A nanobody against a fungal Duf167 domain

How does a binder grip a surface that is oily, acidic and basic at once? This site on a Duf167 domain protein from Sordariomycetes combines strands bearing leucine, valine and histidine with loops rich in charged groups. Covering it means replacing the water around those charges with suitable partners. All structures and binding outcomes here are computed, and none has been tested by experiment.

The target: MAAVLRYVSHARASATGTLFVLCHVRPRASKIREGVTAVTDDAVEICVSAPPRNGESNKAVIDVLHKALDIPKSRIEVFHGKKSRDKVIAVTGMSEREHETEDLVERMHHLLTQAVLKGKEP

The starting nanobody: QVQLVESGGGLVQAEGSLRLSCLVSGDISEDDSLGWYRQAPGKQREFVARIFHEDFELYADSVRGRFTISKDNSKKTLYLQMGSLQPEDTAVYYCRLRSDDDYWGQGTQVTVSS

Predicted complex (target, then binder):
């Protein structure tokens, strides 16, 4: 089970919810190495080239997830851990009507795993 | 700068309960996450539970429903309430804080007898 992903539905808006992604961020990586580097049992490992300052690193993480999940940046925000390498990222506006919650989590996990494979290309 | 000290480990019979404590000293941000990991003899250290801000809790599948993570910000203490303990829960339990740096406690032994 992927403990790094947690979906929470909105009680009033039964058609939408929020996906939470648990990330561990390594700053100061080379630009070529930016991206999702692993999906483990307790974190989505992400490398960014930005320095470990909150604003720069956080923006870089959002950009990495935007590309990996194909979700607009406006729907991605740092929910917890703005000054920490361990961050909880919220992805909002996830539609429940088009996807079962379990299918959504599995699909998002798959996309993160695919991003790792692309990052290993020479 | 940050030090983590675990306590509350010991010997307990199967189906018993224990509460682990982790006292956090030093400067921490309210944005920092805290968690529990464990390492059984001859095995790799594994994730047990993590908490972000009092309302975001995550658990490994092997402990979900049996263990509860919590923290008391006024006491700077992280807790792990362990119930329905089984021999396979026997391990050294470590408190962890990740921020800009990675901090680990020295661990506390939990032994569950049959």
């Amino acid at each position: 089970m992927a403990a790094v992903l947690r979906y929470v539905s909105h009680a009033r808006a039964s058609a939408t919810g929020t996906l939470f992604v648990l990330c561990h961020v390594r700053p100061r990586a080379s630009k070529i190495r930016e991206g999702v580097t692993a999906v483990t049992d307790d974190a989505v490992e992400i490398c960014v080239s930005a320095p470990p300052r909150n604003g720069e690193s956080n923006k870089a993480v959002i950009d990495v997830l935007h590309k990996a999940l194909d979700i607009p940046k406006s729907r991605i925000e740092v929910f917890h851990g703005k000054k920490s390498r361990d961050k909880v990222i919220a992805v909002t506006g996830m539609s429940e009507r088009e996807h079962e919650t379990e299918d959504l989590v599995e699909r998002m996990h798959h996309l993160l795993t695919q991003a790792v494979l692309k990052g290993k290309e020479p | 700068q940050v030090q983590l000290v675990e306590s509350g480990g010991g010997l307990v019979q199967a189906e018993g309960s224990l509460r682990l404590s982790c006292l956090v000293s030093g400067d921490i941000s309210e944005d920092d996450s805290l968690g529990w990991y464990r390492q059984a003899p001859g095995k790799q250290r594994e994730f047990v539970a993590r908490i972000f801000h009092e309302d975001f809790e995550l658990y490994a599948d092997s402990v979900r429903g049996r263990f509860t993570i919590s923290k008391d910000n006024s006491k700077k203490t992280l807790y792990l309430q362990m119930g329905s303990l089984q021999p396979e829960d026997t391990a050294v339990y470590y408190c962890r804080l990740r921020s800009d740096d990675d901090y680990w406690g020295q661990g506390t032994q939990v032994t569950v007898s049959s």

Numbering runs sequentially along each chain, without an antibody scheme. The binder starts with Phe52 and Phe56 of its CDR2 loop against the target's His80 and Val88. In CDR3, Arg96 and Arg98 form salt bridges with the target's Asp42 and Asp86, respectively. A script picks the edits, and each mutant is built on and compared with the best design so far.

What does R50N/R98N do? It is predicted to bind far worse. The binder's Arg50, in CDR2, lay against the target's Leu22 and hydrogen-bonded to the Asp42 backbone, while Arg98 engaged His24 and Asp86. Asparagine lacks both their reach and their charge, a plausible cause, though the mutant has no reliable pose to inspect.

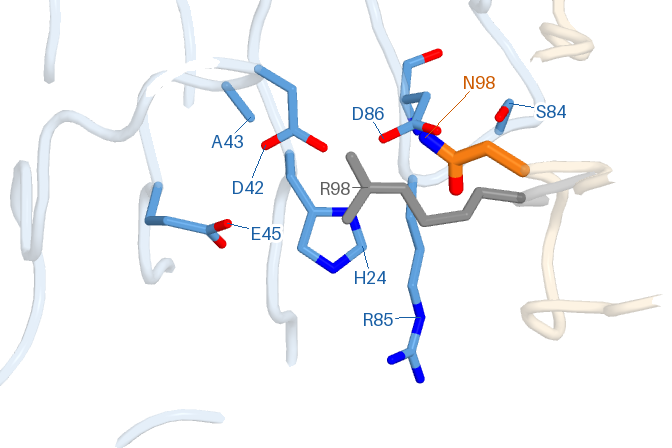
R98N on the earlier pose near the target's His24 and Asp86, with the old side chain gray, the new one orange and target residues blue. Dashes in these pictures mark polar contacts in a single prediction; some don't hold up in repeat predictions, and the text doesn't count them.

How about F56D/D100W? The calculation strongly disfavors it and finds no dependable pose. The binder's Phe56 rested on the target's Arg6, Phe20, His80 and Val88, where a small carboxylate is probably a poor substitute. In CDR3, tryptophan replaces an aspartate that only grazed the target's Lys83 and Arg85.

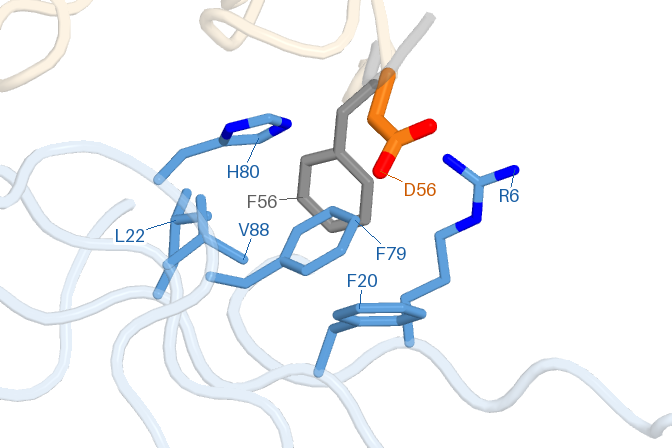
F56D on the earlier pose, among the target's Arg6, Phe20, His80 and Val88.

Next, how does F56L/R98K fare? Predicted binding is much worse, and the pose is uncertain. Leucine stays oily but loses the flat ring. Lysine stays positive but lacks the broad guanidinium group that Arg98 offered the target's His24 and Asp86. Either loss could matter.

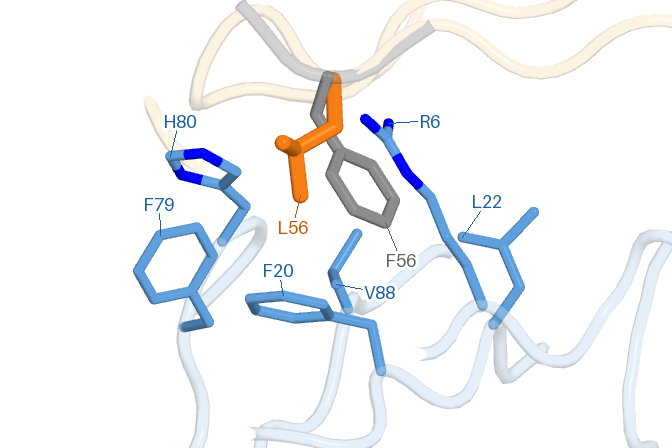
F56L on the earlier pose, near the target's Phe20, His80 and Val88.

What happens with R50D/R96K? This mutant is heavily disfavored by the calculation, with no trustworthy pose. Both binder arginines contacted the target's Asp42. Aspartate at 50 would bring a like charge toward it, and lysine at 96 offers fewer hydrogen-bond donors.

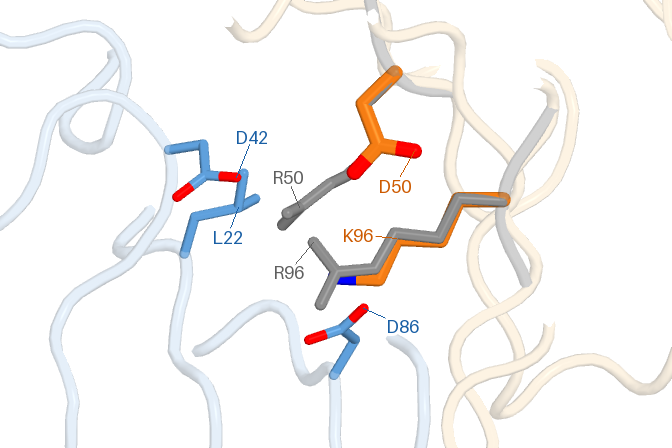
R50D/R96K on the earlier pose, with the target's Leu22, Asp42 and Asp86.

And S33I/F52G/F56Y? It is predicted to bind worse, and its placement is unclear. Glycine removes a ring that covered the target's Leu22, His80, Asp86 and Val88, probably leaving a gap. But the mutant also swaps the CDR1 serine beside the target's Asp86 for a nonpolar residue and adds a hydroxyl at 56, so the cause is unresolved.

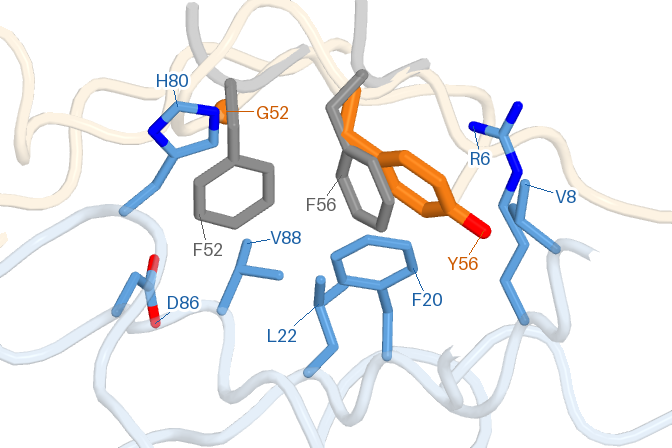
F56Y and F52G on the earlier pose, near the target's Leu22, His80 and Val88.

What comes of D31E/D101G? The calculation favors it, and it becomes the best design so far. In CDR1, Asp31 only leaned on the target's Gly81. Glu31 also lies against Lys83, hydrogen-bonds to that residue's backbone and uses its own backbone to bond with Ser84. The extra length may help, though a contribution from CDR3 position 101, which has no lasting target contact, cannot be excluded. The binder's Arg98 meanwhile trades the target's Asp86 for Glu45.

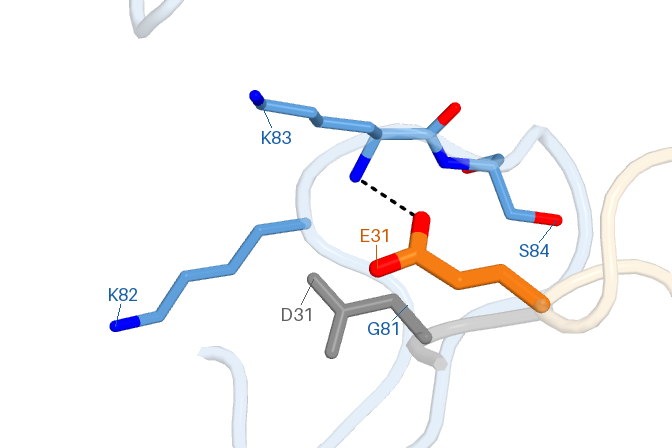
D31E beside the target's Gly81, Lys83 and Ser84.

Where does S33T/F52W/E54D lead? It is predicted to bind better, and all three edits are kept. Trp52 packs against the target's His80, Asp86 and Val88 and hydrogen-bonds to the Asp86 backbone, which phenylalanine's ring cannot do. Thr33 keeps a hydrogen bond to Asp86, and Asp54 in CDR2 bonds to the target's His80, where glutamate had no steady partner.

The pose shifts too. The binder's Glu31, Asp61 and Arg98 gain salt bridges with the target's Arg85, Arg6 and Asp86, respectively, while Glu31 and Arg50 lose their bonds to the backbones of Lys83 and Asp42. Credit belongs to the edits as a group.

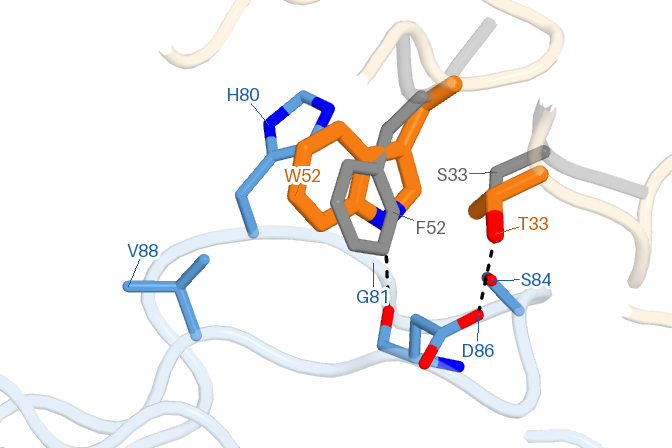
F52W and S33T near the target's His80, Asp86 and Val88, with the old binder laid onto the new pose.

What is the effect of F56L/R96K/S99V? The prediction is for much worse binding. The binder's Phe56 now rests on the target's Phe79 and His80, and leucine keeps only His80. Lys96 preserves the bridge to the target's Asp42, and Val99 in CDR3 just brushes His24 and Arg85. Reduced packing may contribute, but these modest changes hardly explain so large a drop.

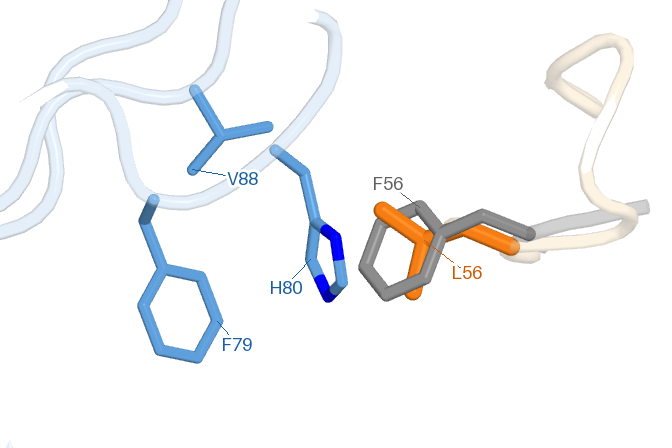
F56L with the target's Phe79, His80 and Val88.

How does F56W/S99Y compare? It is strongly disfavored by the calculation. Trp56 retains the target's Phe79 and His80 and adds Val88, while Tyr99 skims His24 and Arg85. The contacts do not explain the result, a reminder that touching more need not mean fitting better.

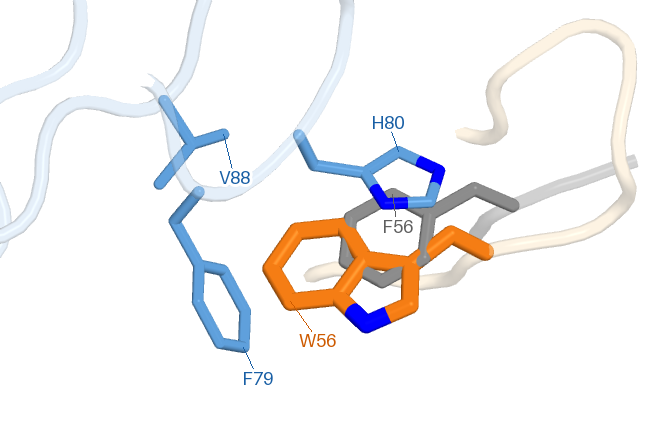
F56W with the target's Phe79, His80 and Val88.

What about D54E/R98P/S99M? Modelled binding is far worse. Glu54 loses the hydrogen bond to the target's His80, and Met99 finds no steady partner. Proline has neither charge nor donors to continue Arg98's bonds to the target's His24 and Asp86. The pose moves, also breaking the binder's links from Glu31 to Arg85 and from Trp52 to the Asp86 backbone.

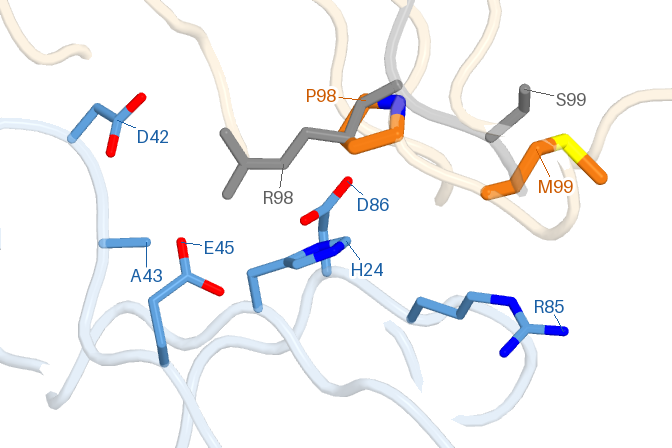
R98P and S99M near the target's His24, Arg85 and Asp86.

What does E57T/D102S bring? The calculation favors this mutant, so it becomes the best design so far. Neither position, in CDR2 and CDR3 respectively, touches the target steadily before or after. Elsewhere, the binder's Trp52 gains the target's Leu22, Arg98 bonds to the Asp42 backbone, and the Ser99 backbone bonds to His24. The binder's Arg50 loses a bridge to Asp42, and Leu58 leaves Leu22. The benefit is presumably indirect, perhaps through loop shape or reduced negative charge.

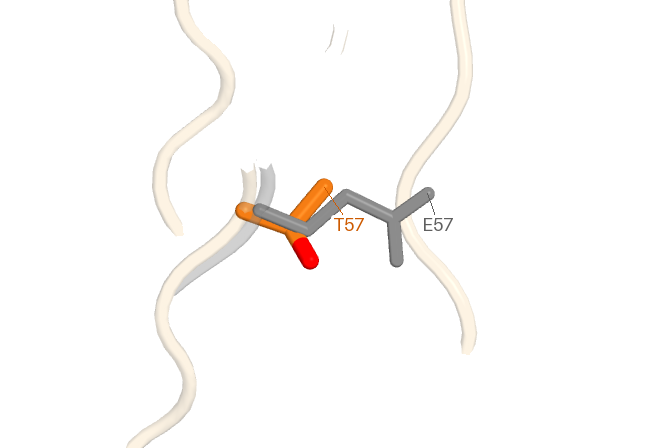
E57T, with no target residue close enough to draw.

How does D54E/R98L turn out? It is predicted to bind much worse, and no convincing pose emerges. Leucine might still lean on the target's His24, but its side chain cannot bond to the Asp42 backbone or pair with Asp86. Lengthening Asp54 may also cost the hydrogen bond to the target's His80.

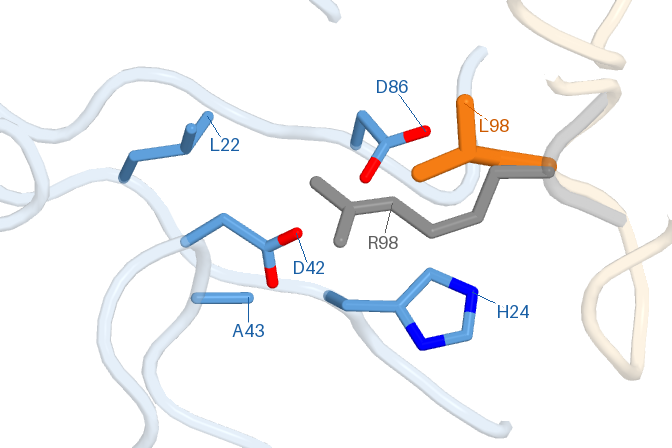
R98L on the earlier pose, among the target's His24, Asp42 and Asp86.

And R50K/D54Y? The calculation disfavors it by a wide margin and leaves the pose in doubt. The binder's Arg50 by now only grazes the target's Leu22 and Asp42, so its contacts explain little. Putting bulky tyrosine where Asp54 bonded to the target's His80 is a plausible cause.

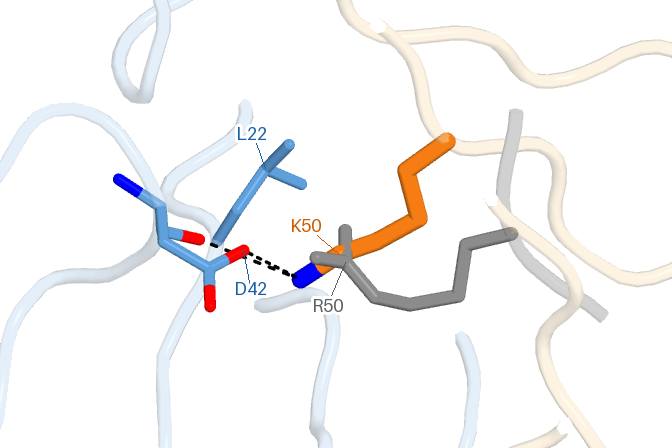
R50K near the target's Leu22 and Asp42.

What follows from T33R/R98S/S99R? Predicted binding is far worse. Arg33 bridges to the target's Asp42 and Glu45 but gives up threonine's hydrogen bond to Asp86. Ser98 bonds to Asp42 yet loses the Asp86 bridge, and Arg99 has no stable contact. As the pose shifts, the binder's Glu31 loses backbone bonds to the target's Ser84 and Arg85. The new salt bridges apparently do not compensate.

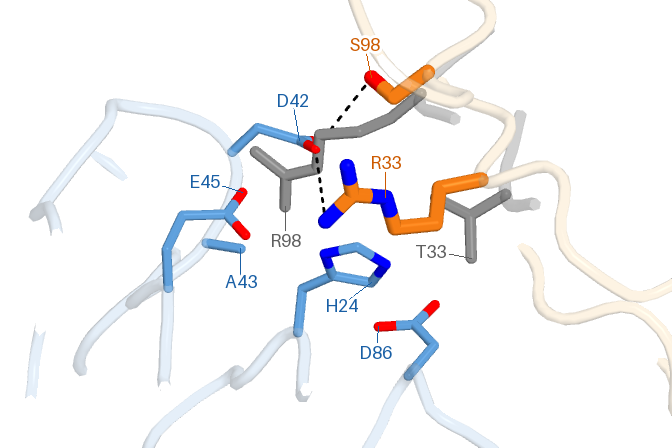
T33R and R98S near the target's Asp42, Glu45 and Asp86, with the old binder laid onto the new pose.

How does F56S/R96N do? It is sharply disfavored by the calculation. Little Ser56 hardly reaches the target's His80, and neutral Asn96 loses the bridge to Asp42. The binder's framework Arg45 picks up Asp42, but Tyr37 and Arg98 lose their hydrogen bonds to it, and Asp54 loses its bond to His80. Both patches seem to loosen.

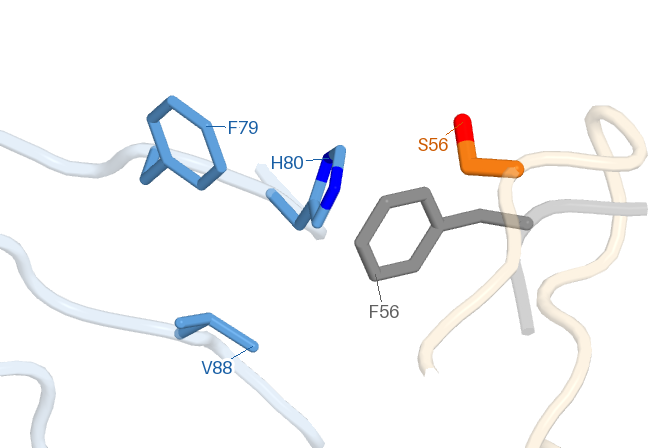
F56S with the target's Phe79, His80 and Val88.

What does D54E/F56Y change? This mutant is predicted to bind worse. Tyr56 packs on the target's His80 as phenylalanine did, but Glu54 merely brushes His80 and Lys83. The missing hydrogen bond suggests that the shorter acid fits better, although the added hydroxyl could also matter.

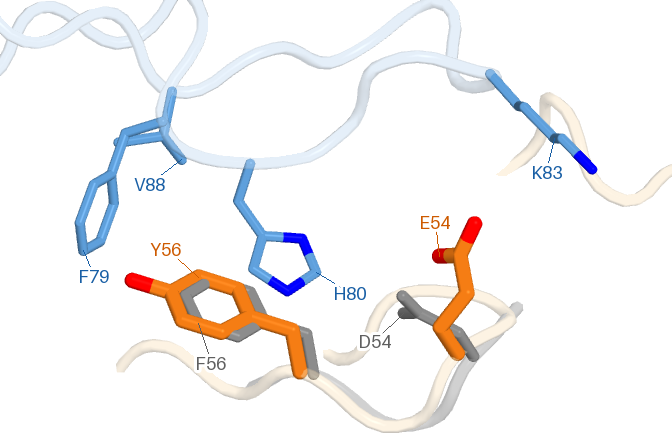
F56Y and D54E near the target's Phe79, His80 and Lys83.

What happens with E31D/W52F? Restoring these starting residues gives much worse predicted binding. Asp31 still touches the target's Arg85 but loses the salt bridge and the backbone bonds to Ser84 and Arg85. Phe52 packs broadly, yet loses the target's Leu22 and the bond to the Asp86 backbone. This supports Glu31 and Trp52 as a pair without separating their roles.

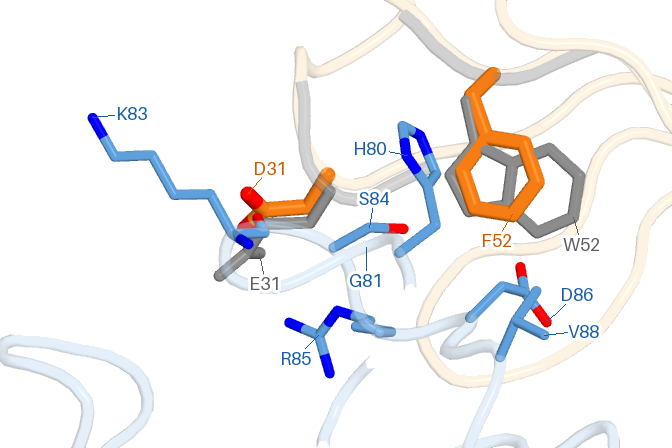
W52F and E31D near the target's His80, Ser84, Arg85 and Asp86.

The overall best design carries D31E/S33T/F52W/E54D/E57T/D101G/D102S. It is predicted to bind far better than the start, with a confidently modelled interface.

Its sequence: QVQLVESGGGLVQAEGSLRLSCLVSGDISEEDTLGWYRQAPGKQREFVARIWHDDFTLYADSVRGRFTISKDNSKKTLYLQMGSLQPEDTAVYYCRLRSDGSYWGQGTQVTVSS

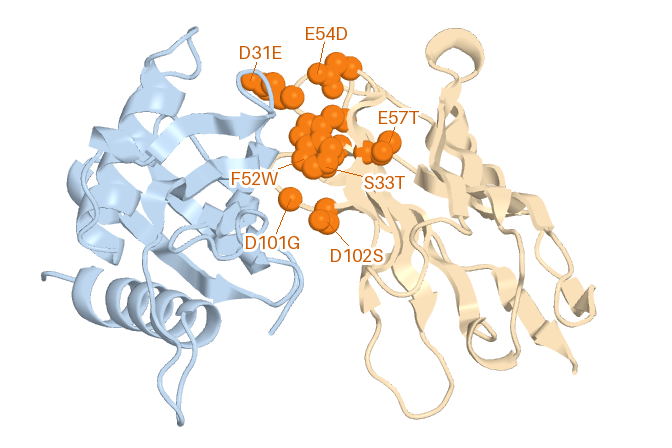
The final complex, with the target pale blue, the binder pale orange and side chains that differ from the start as orange spheres.

So what does this target want? With edits always made in groups, each preference is an inference. The predictions favor a large ring with a hydrogen-bond donor, Trp52, over the target's Leu22, His80, Asp86 and Val88, with the binder's Phe56 and short, acidic Asp54 attending His80. For the target's Ser84 and Arg85, they favor the longer acid Glu31, with the binder's Asp100 also pairing with Arg85. The target's Asp42 and Asp86 suit the binder's Arg96 and Arg98, supported by hydrogen bonds from framework Tyr37 and from Thr33. The binder's Ser99 meets His24 through its backbone, and framework Asp61 pairs with the target's Arg6, although the binder's Arg64 brings a like charge nearby.

The predictions argue against replacing the binder's Arg50, Arg96 or Arg98, even with lysine, against swapping Phe56, and against enlarging Asp54 or Ser99. They favor a binder that covers the oily patch with rings and gives the surrounding polar groups partners of the right length.